How can an antibody grip a small helical domain whose surface mixes oily leucines with arginines, glutamates and polar loops? It must cover the hydrophobic patches without burying an unpaired charge. The target here is the LuxR-type helix-turn-helix domain of GfsR, a probable transcriptional regulator from Streptomyces halstedii.

Target: DSSPSLALSPQEREIMTRLASGLSVREIAVEMRLAEKTVRNYLSHIYGKLGVRSRSQALLRWLGHP

Starting antibody Fv: VH: QVQLVQSGSELKKPGASVRISCKASGYTFTSFLINWVRQAPGQGLEWMGWIDTGTGKPTYAQAFTGRFVFSLDTSVNTAYLQINSLEAGDTAVYYCARALDSNTLALAYWGQGTLVTVSS VL: QSALTQPPSASGSPGQSVTISCTGTSSDLGGYGYVSWYQQHPGSAPKLIIYENSDRPSGVPDRFSGSKSGNTASLTVSGLQAEDEADYYCSSQYAPLILVFGGGTKLTVL

Computed backbone of the complex, before any changes:
């Protein structure tokens, strides 16, 4: 289970859905009632699960661009 | 510290091809998209598309889906823009650009630009 | 390719404030939270001065400010200086990872 396709948690999916809608980290934090630092920590963890290091690449993996 | 350095200007005839390089330093090349932006003389900025440096897969803006080819050589941290079947209307400065940081999409780091002149 | 409209020119005297607008279609600009502004002096690459509507990168003076309301984003340059004479472009995401630039505004310092 070291596969790059590790499933995202429900909270991680909520964050990715909002990223794909075009929201900034600040806007995501407001909508989810989290600190911006917390959202950035979630994003770092999501990037690790997706095998990427940036928002742009994370979005590509999320939207089906391998 | 992040730096994008582009190849020098080119003077070409219609029908020829040109390849522009964009060499990256100061960061992990495969972690960020490289965007390409065109600016014709006296005109505004025109987004051409990007290449995913992690996979090598390009995406082109609709106007640039024909004669324009993005590619990479990750062994030398370099992105390329090739323009085939050059036309007079391809005369422009071409820029490569990268996002500000891992969580931001805005283009903070730009190459110095490469002027391509297409003249009979 | 642009859905972003900017005035072609703007001007002001040293020390004054100038605001440059960037207007999109109601559904596109109003639905996205990302507007960036770029400054470009002749012969130079664009420089990012505002991102995510109102944030400044390190090294950009606070006399440059950005805002967005509805379908219109605004860049305000206060305390106008001669070096602010440049072209200014807004940019937005038209769709996920698809960028668009406005047509540009030439700012003249009188």
């Amino acid at each position: 289970d070291s596969s790059p396709s590790l499933a995202l948690s429900p909270q991680e999916r909520e964050i990715m859905t909002r990223l794909a809608s075009g929201l900034s980290v600040r806007e995501i934090a407001v909508e989810m009632r989290l600190a911006e630092k917390t959202v950035r920590n979630y994003l770092s963890h999501i990037y690790g699960k997706l095998g990427v290091r940036s928002r742009s690449q994370a979005l590509l993996r999320w939207l089906g661009h391998p | 510290q992040v730096q994008l350095v582009q190849s020098g200007s080119e003077l070409k005839k219609p029908g020829a091809s040109v390849r522009i390089s964009c060499k990256a330093s100061g960061y992990t090349f495969t972690s960020f998209l490289i965007n390409w932006v065109r600016q014709a003389p006296g005109q505004g900025l025109e987004w051409m598309g990007w290449i995913d440096t992690g996979t090598g897969k390009p995406t082109y803006a609709q106007a640039f889906t024909g004669r324009f080819v993005f590619s990479l050589d990750t062994s030398v941290n370099t992105a390329y823009l090739q323009i085939n079947s050059l036309e007079a209307g391809d005369t422009a400065v071409y820029y490569c650009a990268r996002a500000l940081d891992s969580n931001t999409l805005a283009l903070a780091y730009w190459g110095q630009g490469t002027l391509v002149t297409v003249s009979s | 390719q642009s859905a972003l409209t900017q005035p072609p020119s703007a001007s002001g005297s040293p020390g004054q404030s100038v605001t440059i607008s960037c207007t999109g279609t109601s559904s596109d600009l109003g639905g996205y939270g990302y507007v960036s502004w770029y400054q470009q002096h002749p012969g130079s690459a664009p420089k990012l001065i505002i991102y995510e509507n109102s944030d400044r990168p390190s090294g950009v003076p606070d006399r440059f400010s950005g805002s967005k309301s509805g379908n219109t984003a605004s860049l305000t340059v206060s305390g106008l200086q001669a070096e602010d004479e440049a072209d200014y472009y807004c940019s937005s995401q038209y769709a996920p990872l698809i960028l668009v630039f406005g047509g540009g505004t030439k700012l003249t310092v009188l």

All structures and binding changes here are computed, and none is measured. Binder residues are marked HC (heavy chain) or LC (light chain) and numbered sequentially along each; unmarked residues are the target's. Each variant is built on and compared with the current lead, initially the starting design.

HC Asn103 hydrogen-bonds to Tyr47, and LC Leu97 rests against Ser56, Leu59 and Leu60. Will the target be bound less tightly after HC Asn103Val and LC Leu97Val? Yes, far less tightly, the model predicts, and no reliable pose emerges. Valine cannot make that side-chain hydrogen bond and is shorter than leucine, so either mutation could be responsible.

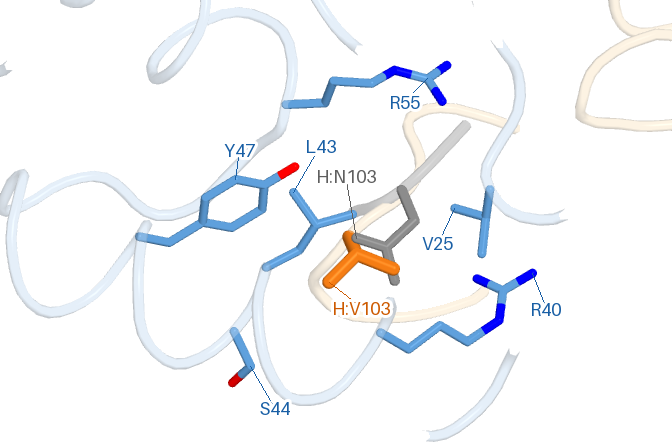
HC Asn103Val near Leu43, Tyr47 and Arg55, with the old side chain gray, the new one orange and target residues blue. Each close-up shows one of several predicted models, with close polar atoms joined by dashes; the description keeps to bonds found in a majority of the models.

HC Asp52 hydrogen-bonds to Gln57 and touches Leu60; LC Gly33 has no steady contact. Is predicted binding diminished in the HC Asp52Ser, LC Gly33Gln variant? Yes, diminished, with an uncertain pose. Serine may fall short of Gln57, or replacing glycine may strain the LC loop.

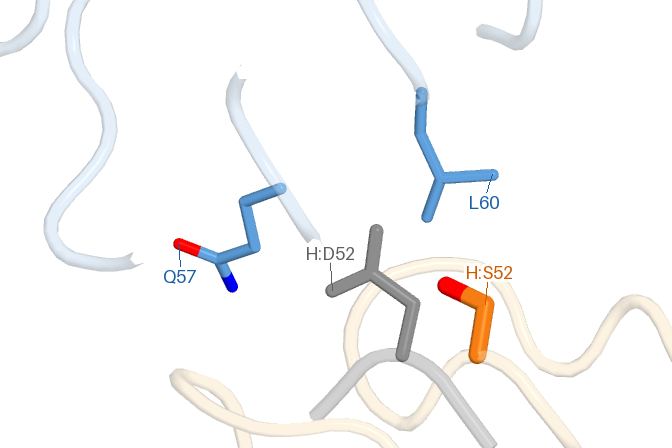
HC Asp52Ser with Gln57 and Leu60.

HC Leu33 sits against Ser56, while LC Ser54 makes no lasting contact. Is this binder improved by HC Leu33Gln and LC Ser54Glu? It appears not; predicted binding worsens greatly. The complex cannot be placed reliably, but polar glutamine in a packing position is a plausible cause.

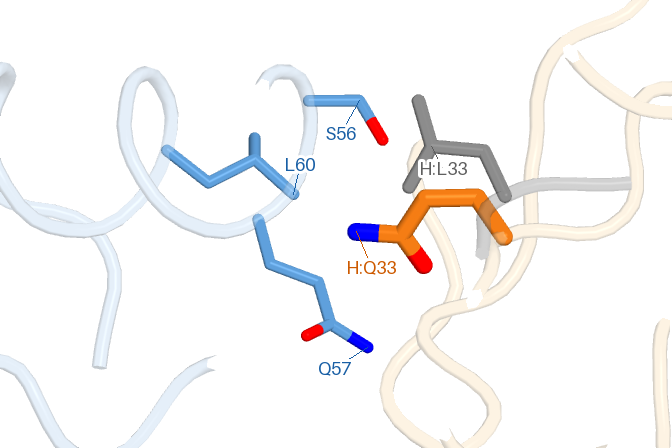
HC Leu33Gln with Ser56, Gln57 and Leu60.

Besides HC Leu33 on Ser56, LC Pro96 meets Leu63, and LC Tyr34 covers Ser24 and hydrogen-bonds to Arg55. What do HC Leu33Asp, LC Tyr34Asp and LC Pro96Gly do to predicted affinity? They lower it sharply, leaving no dependable pose. Each removes packing surface, and the aspartates may be costly to strip of water.

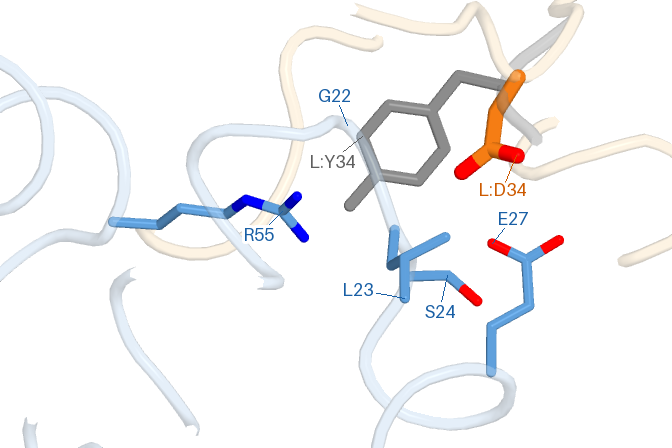
LC Tyr34Asp, overlaid on the lead's pose, with Leu23, Ser24 and Arg55.

LC Tyr32 leans on Ser21. Will the target be bound less tightly after LC Tyr32Asp? Yes, much less tightly in the model, which settles on no arrangement. Beyond losing the ring, this mutation brings an acid toward Glu27 and Glu31, which may repel it.

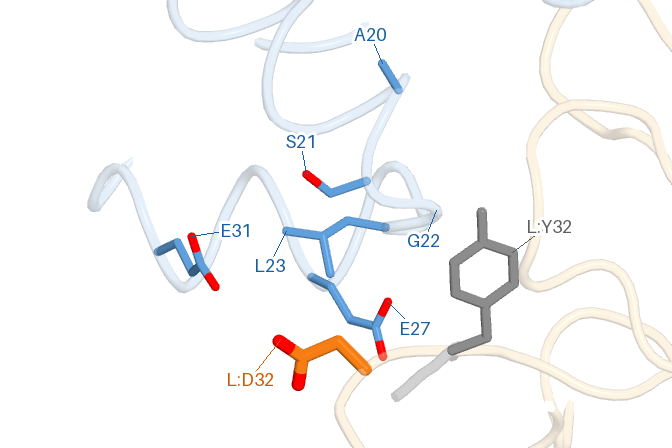
LC Tyr32Asp, overlaid on the lead's pose, with Ser21, Glu27 and Glu31.

The HC Ser102 backbone hydrogen-bonds to Tyr47 and Arg55, LC Glu52 touches Ser24, and LC Leu97 meets Ser56, Leu59 and Leu60. Is predicted binding diminished with HC Ser102Asp, LC Glu52Arg and LC Leu97Thr? Yes, severely, and the pose is unresolved. A charge reversal near Arg26, a partly buried acid or lost hydrophobic contact could each contribute.

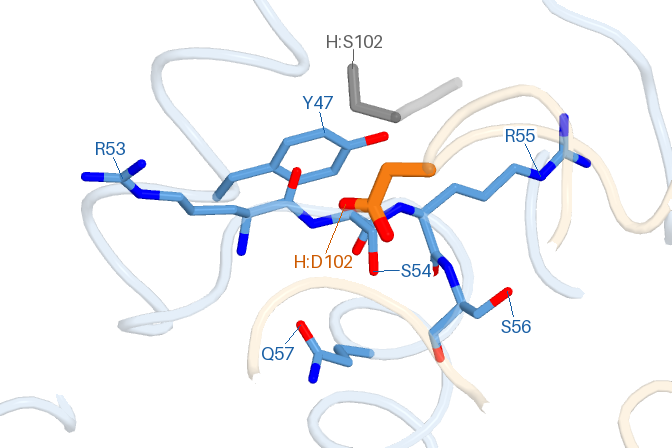
HC Ser102Asp, overlaid on the lead's pose, with Tyr47, Ser54 and Arg55.

HC Trp50, HC Asp52 and LC Leu97 converge on Leu60. Is this binder improved by HC Trp50Leu, HC Asp52Ser and LC Leu97Tyr? It appears not; computed binding is far worse, with no trustworthy pose. Reshaping so much of Leu60's surroundings probably spoils the fit.

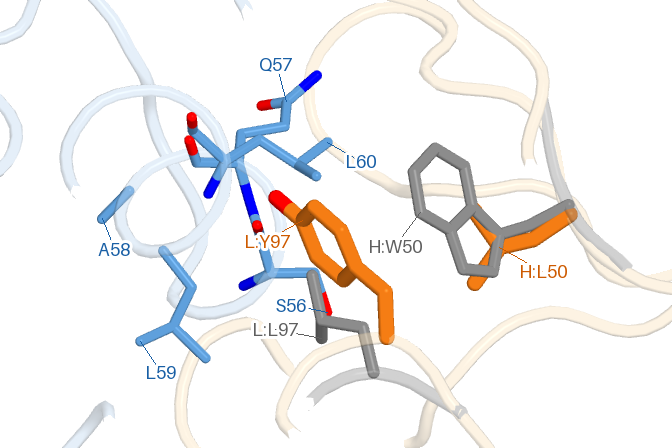
LC Leu97Tyr and HC Trp50Leu, overlaid on the lead's pose, with Ser56, Leu59 and Leu60.

HC Thr53 only grazes Gln57, whereas LC Leu97 nestles against Leu59 and Leu60. What do HC Thr53Asp and LC Leu97Tyr do to predicted affinity? They lower it greatly, and the placement is again uncertain. Tyrosine may be too bulky here, though it is never tested alone.

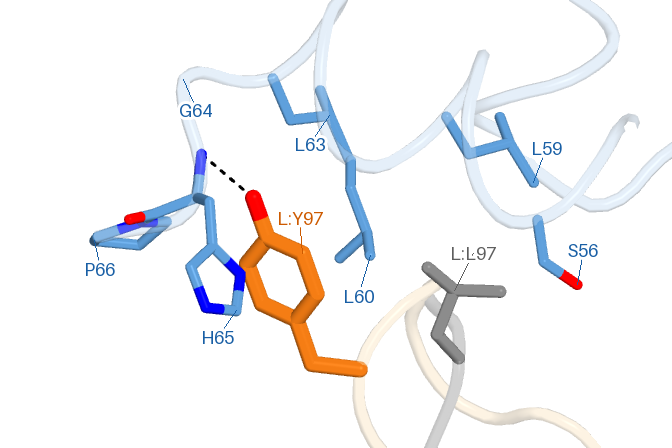
LC Leu97Tyr with Leu59, Leu60 and Leu63.

HC Gly54 brushes Gln57, and LC Tyr32 rests on Ser21. Will the target be bound less tightly after HC Gly54Arg and LC Tyr32Lys? No, more tightly by prediction, and this variant becomes the lead. The arginine lies against Val52 and hydrogen-bonds to the Pro66 backbone, despite the like charge of nearby Arg61. The lysine has no steady contact, so the ring is dispensable in this pairing, and the earlier aspartate's charge looks more suspect. Neither mutation is isolated.

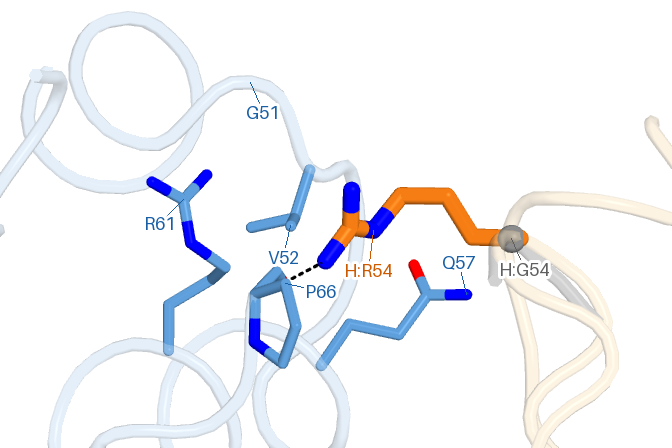
HC Gly54Arg with Val52, Arg61 and Pro66.

HC Lys57 hardly reaches His65. Is predicted binding diminished in the HC Lys57Phe variant? No; it is enhanced, and the lead takes on this mutation. Phenylalanine settles against His65, its rigid, flat ring probably offering a better surface than a mobile, charged chain.

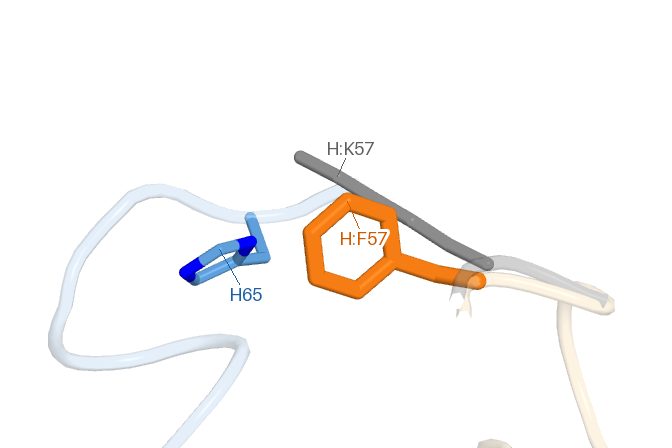
HC Lys57Phe with His65.

LC Tyr34 now spans Gly22, Leu23, Ser24 and Arg55, hydrogen-bonding to Arg55 and the loop's backbone. Is this binder improved by LC Tyr34Glu? It appears not; modelled binding worsens. Glutamate still touches Ser24 and forms a salt bridge with Arg55, while new hydrogen bonds join HC Asn103 to Arg55 and LC Asn53 to Glu27. These apparently cannot repay the ring's lost coverage and backbone bonds.

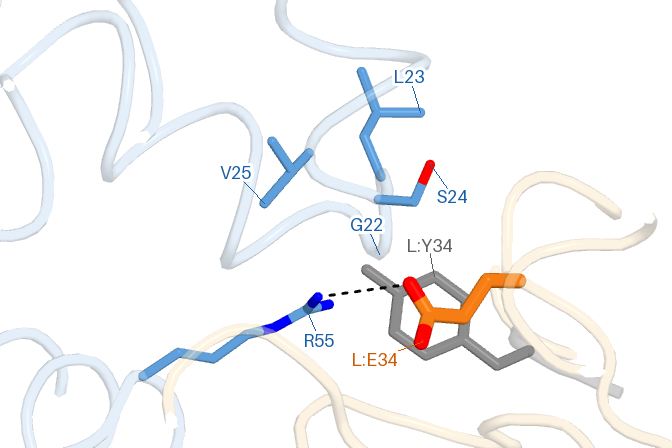
LC Tyr34Glu with Gly22, Leu23, Ser24 and Arg55.

HC Leu33 touches Ser56, HC Thr53 skims Gln57, and HC Ser102 holds Tyr47 and Arg55 through its backbone. What do HC Leu33Val, Thr53Ala and Ser102Asn do to predicted affinity? They raise it, and all pass into the current lead. Valine keeps Ser56, alanine makes no steady contact, and asparagine retains the backbone bonds while packing against Tyr47 and Ser54. HC Trp50 shifts from Leu60 to Ser56, HC Phe57 gains Leu60, and HC Asp52 fits closer to Gln57. The benefit may come from this joint repacking.

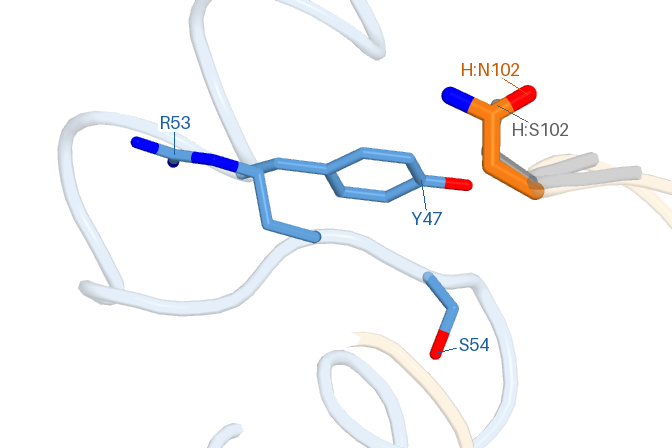
HC Ser102Asn with Tyr47, Arg53 and Ser54.

HC Asn102 lies against Tyr47 and Ser54; HC Asn103 touches Leu43 and hydrogen-bonds to Tyr47 and Arg55. Will the target be bound less tightly after HC Asn102Ile and Asn103Arg? Yes, less tightly in the prediction. Isoleucine preserves the contacts and adds Arg53, but arginine abandons Leu43 and Tyr47 for Val25 and the like-charged Arg40. That exchange is the likelier cost, even with a new salt bridge from LC Lys68 to Glu27.

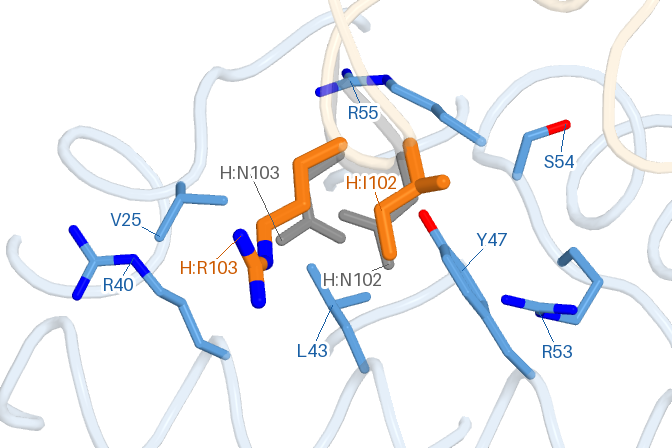
HC Asn102Ile and Asn103Arg with Val25, Arg40, Leu43 and Tyr47.

HC Asn102 packs against Tyr47 and Ser54, and LC Pro96 against Leu63. Is predicted binding diminished with HC Asn102Ser and LC Pro96Lys? Yes, greatly. Serine keeps only the backbone bonds, and lysine lets go of Leu63. HC Phe57 also loses Leu60, HC Asn103 loses Leu43, and LC Leu29 loses Ser21. Since serine served in earlier leads, replacing the rigid proline may be the larger disturbance.

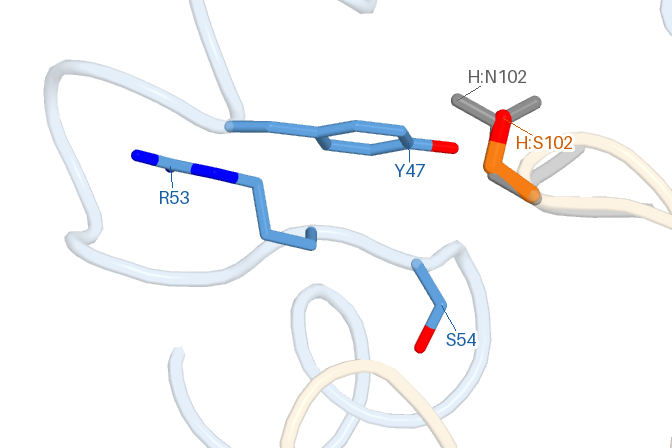
HC Asn102Ser with Tyr47, Arg53 and Ser54.

HC Val33 and HC Trp50 flank Ser56, while LC Leu97 meets Leu59, Leu60 and Leu63. Is this binder improved by HC Val33Tyr, HC Trp50Asn and LC Leu97Ile? It appears not; predicted binding falls steeply, without a credible pose. Tyrosine may crowd Ser56 and asparagine may leave a gap, so the conservative isoleucine cannot be judged separately.

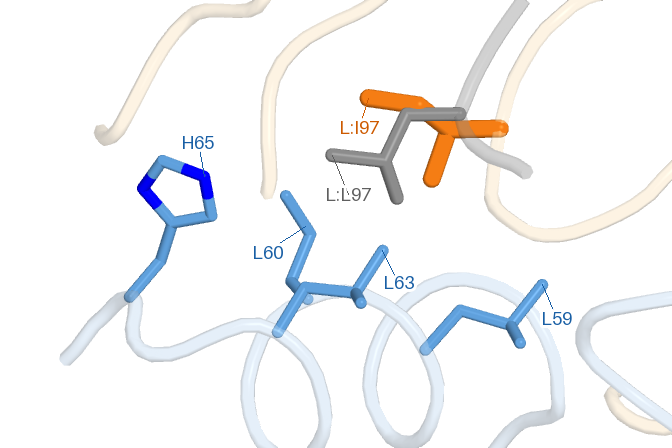
LC Leu97Ile, overlaid on the lead's pose, with Leu59, Leu60 and Leu63.

LC Ser54 just brushes Arg26. What does LC Ser54Ala do to predicted affinity? Nothing meaningful; it holds steady, and the lead is unchanged. Alanine makes no lasting contact, suggesting that the hydroxyl contributes little.

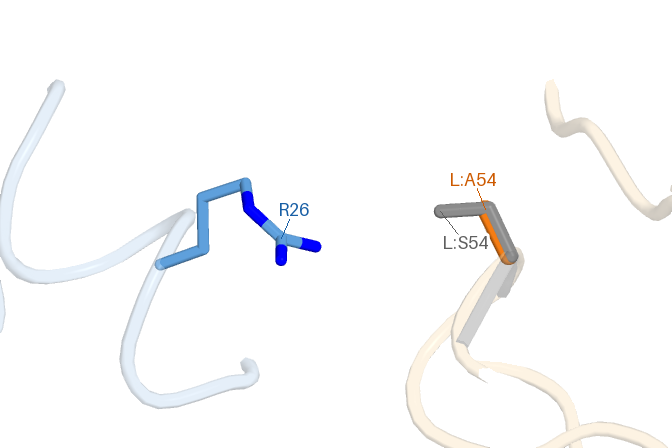
LC Ser54Ala with Arg26.

HC Ser31 touches Arg53 and bonds through its backbone to Ser54, HC Thr104 grazes Arg55, and LC Pro96 meets Leu63. Will the target be bound less tightly after HC Ser31Asn, HC Thr104Phe and LC Pro96Arg? Yes, far less tightly, as modelled. The new residues keep those contacts, which therefore do not explain the drop. Elsewhere, HC Asn103 trades Leu43 and Tyr47 for Arg40, and HC Phe57 leaves Leu60. These shifts may outweigh the new contacts of LC Lys32, which touches Leu23 and forms a salt bridge with Glu31.

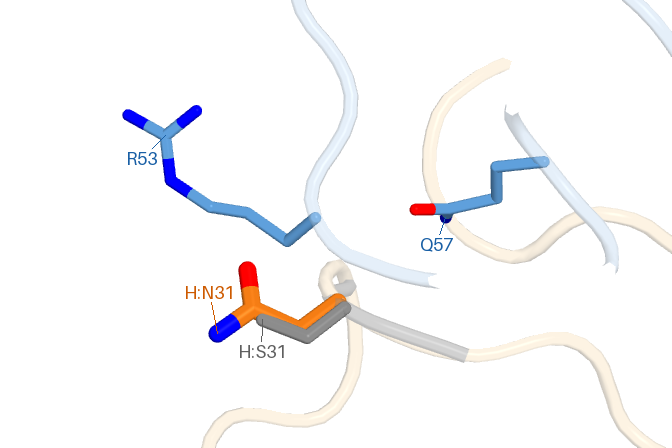
HC Ser31Asn with Arg53 and Gln57.

The best design carries HC Leu33Val, Thr53Ala, Gly54Arg, Lys57Phe and Ser102Asn, plus LC Tyr32Lys. It is predicted to bind far better than the start, with a confidently modelled interface.

Final sequence: VH: QVQLVQSGSELKKPGASVRISCKASGYTFTSFVINWVRQAPGQGLEWMGWIDARTGFPTYAQAFTGRFVFSLDTSVNTAYLQINSLEAGDTAVYYCARALDNNTLALAYWGQGTLVTVSS VL: QSALTQPPSASGSPGQSVTISCTGTSSDLGGKGYVSWYQQHPGSAPKLIIYENSDRPSGVPDRFSGSKSGNTASLTVSGLQAEDEADYYCSSQYAPLILVFGGGTKLTVL

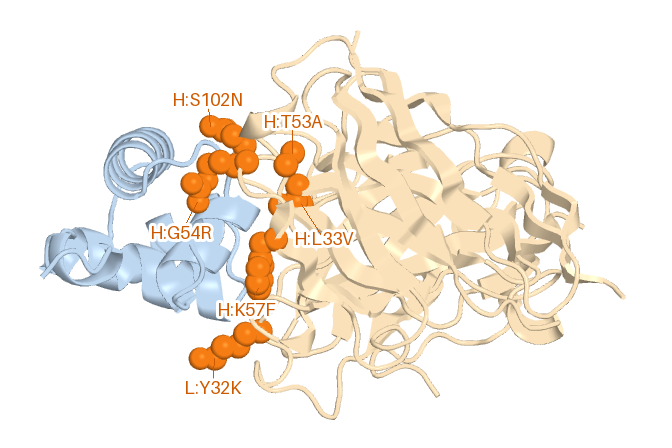
The final complex, with the target pale blue, the binder pale orange and changed side chains as orange spheres.

What does this target want from a binder? The predictions favor hydrophobic cover for Leu59, Leu60 and Leu63 from LC Leu97 and Pro96, with an aromatic ring at HC 57 reaching Leu60 and His65. Around Ser56 they favor a compact aliphatic residue at HC 33 beside HC Trp50. The polar surface suits hydrogen bonds: HC Asp52 to Gln57, and asparagines at HC 102 and 103 engaging Tyr47 and Arg55. At the edges, they favor tyrosine at LC 34 along Gly22 to Ser24, LC Asp55 paired with Arg26, and arginine at HC 54 reaching Pro66.

They disfavor acids at LC 32 and LC 34, even one that gains a salt bridge. More tentatively, because these mutations come only in combinations, they argue against polar or bulky residues at HC 33, arginine at HC 103 near Arg40, and replacing HC Trp50, HC Asp52, LC Pro96 or LC Leu97.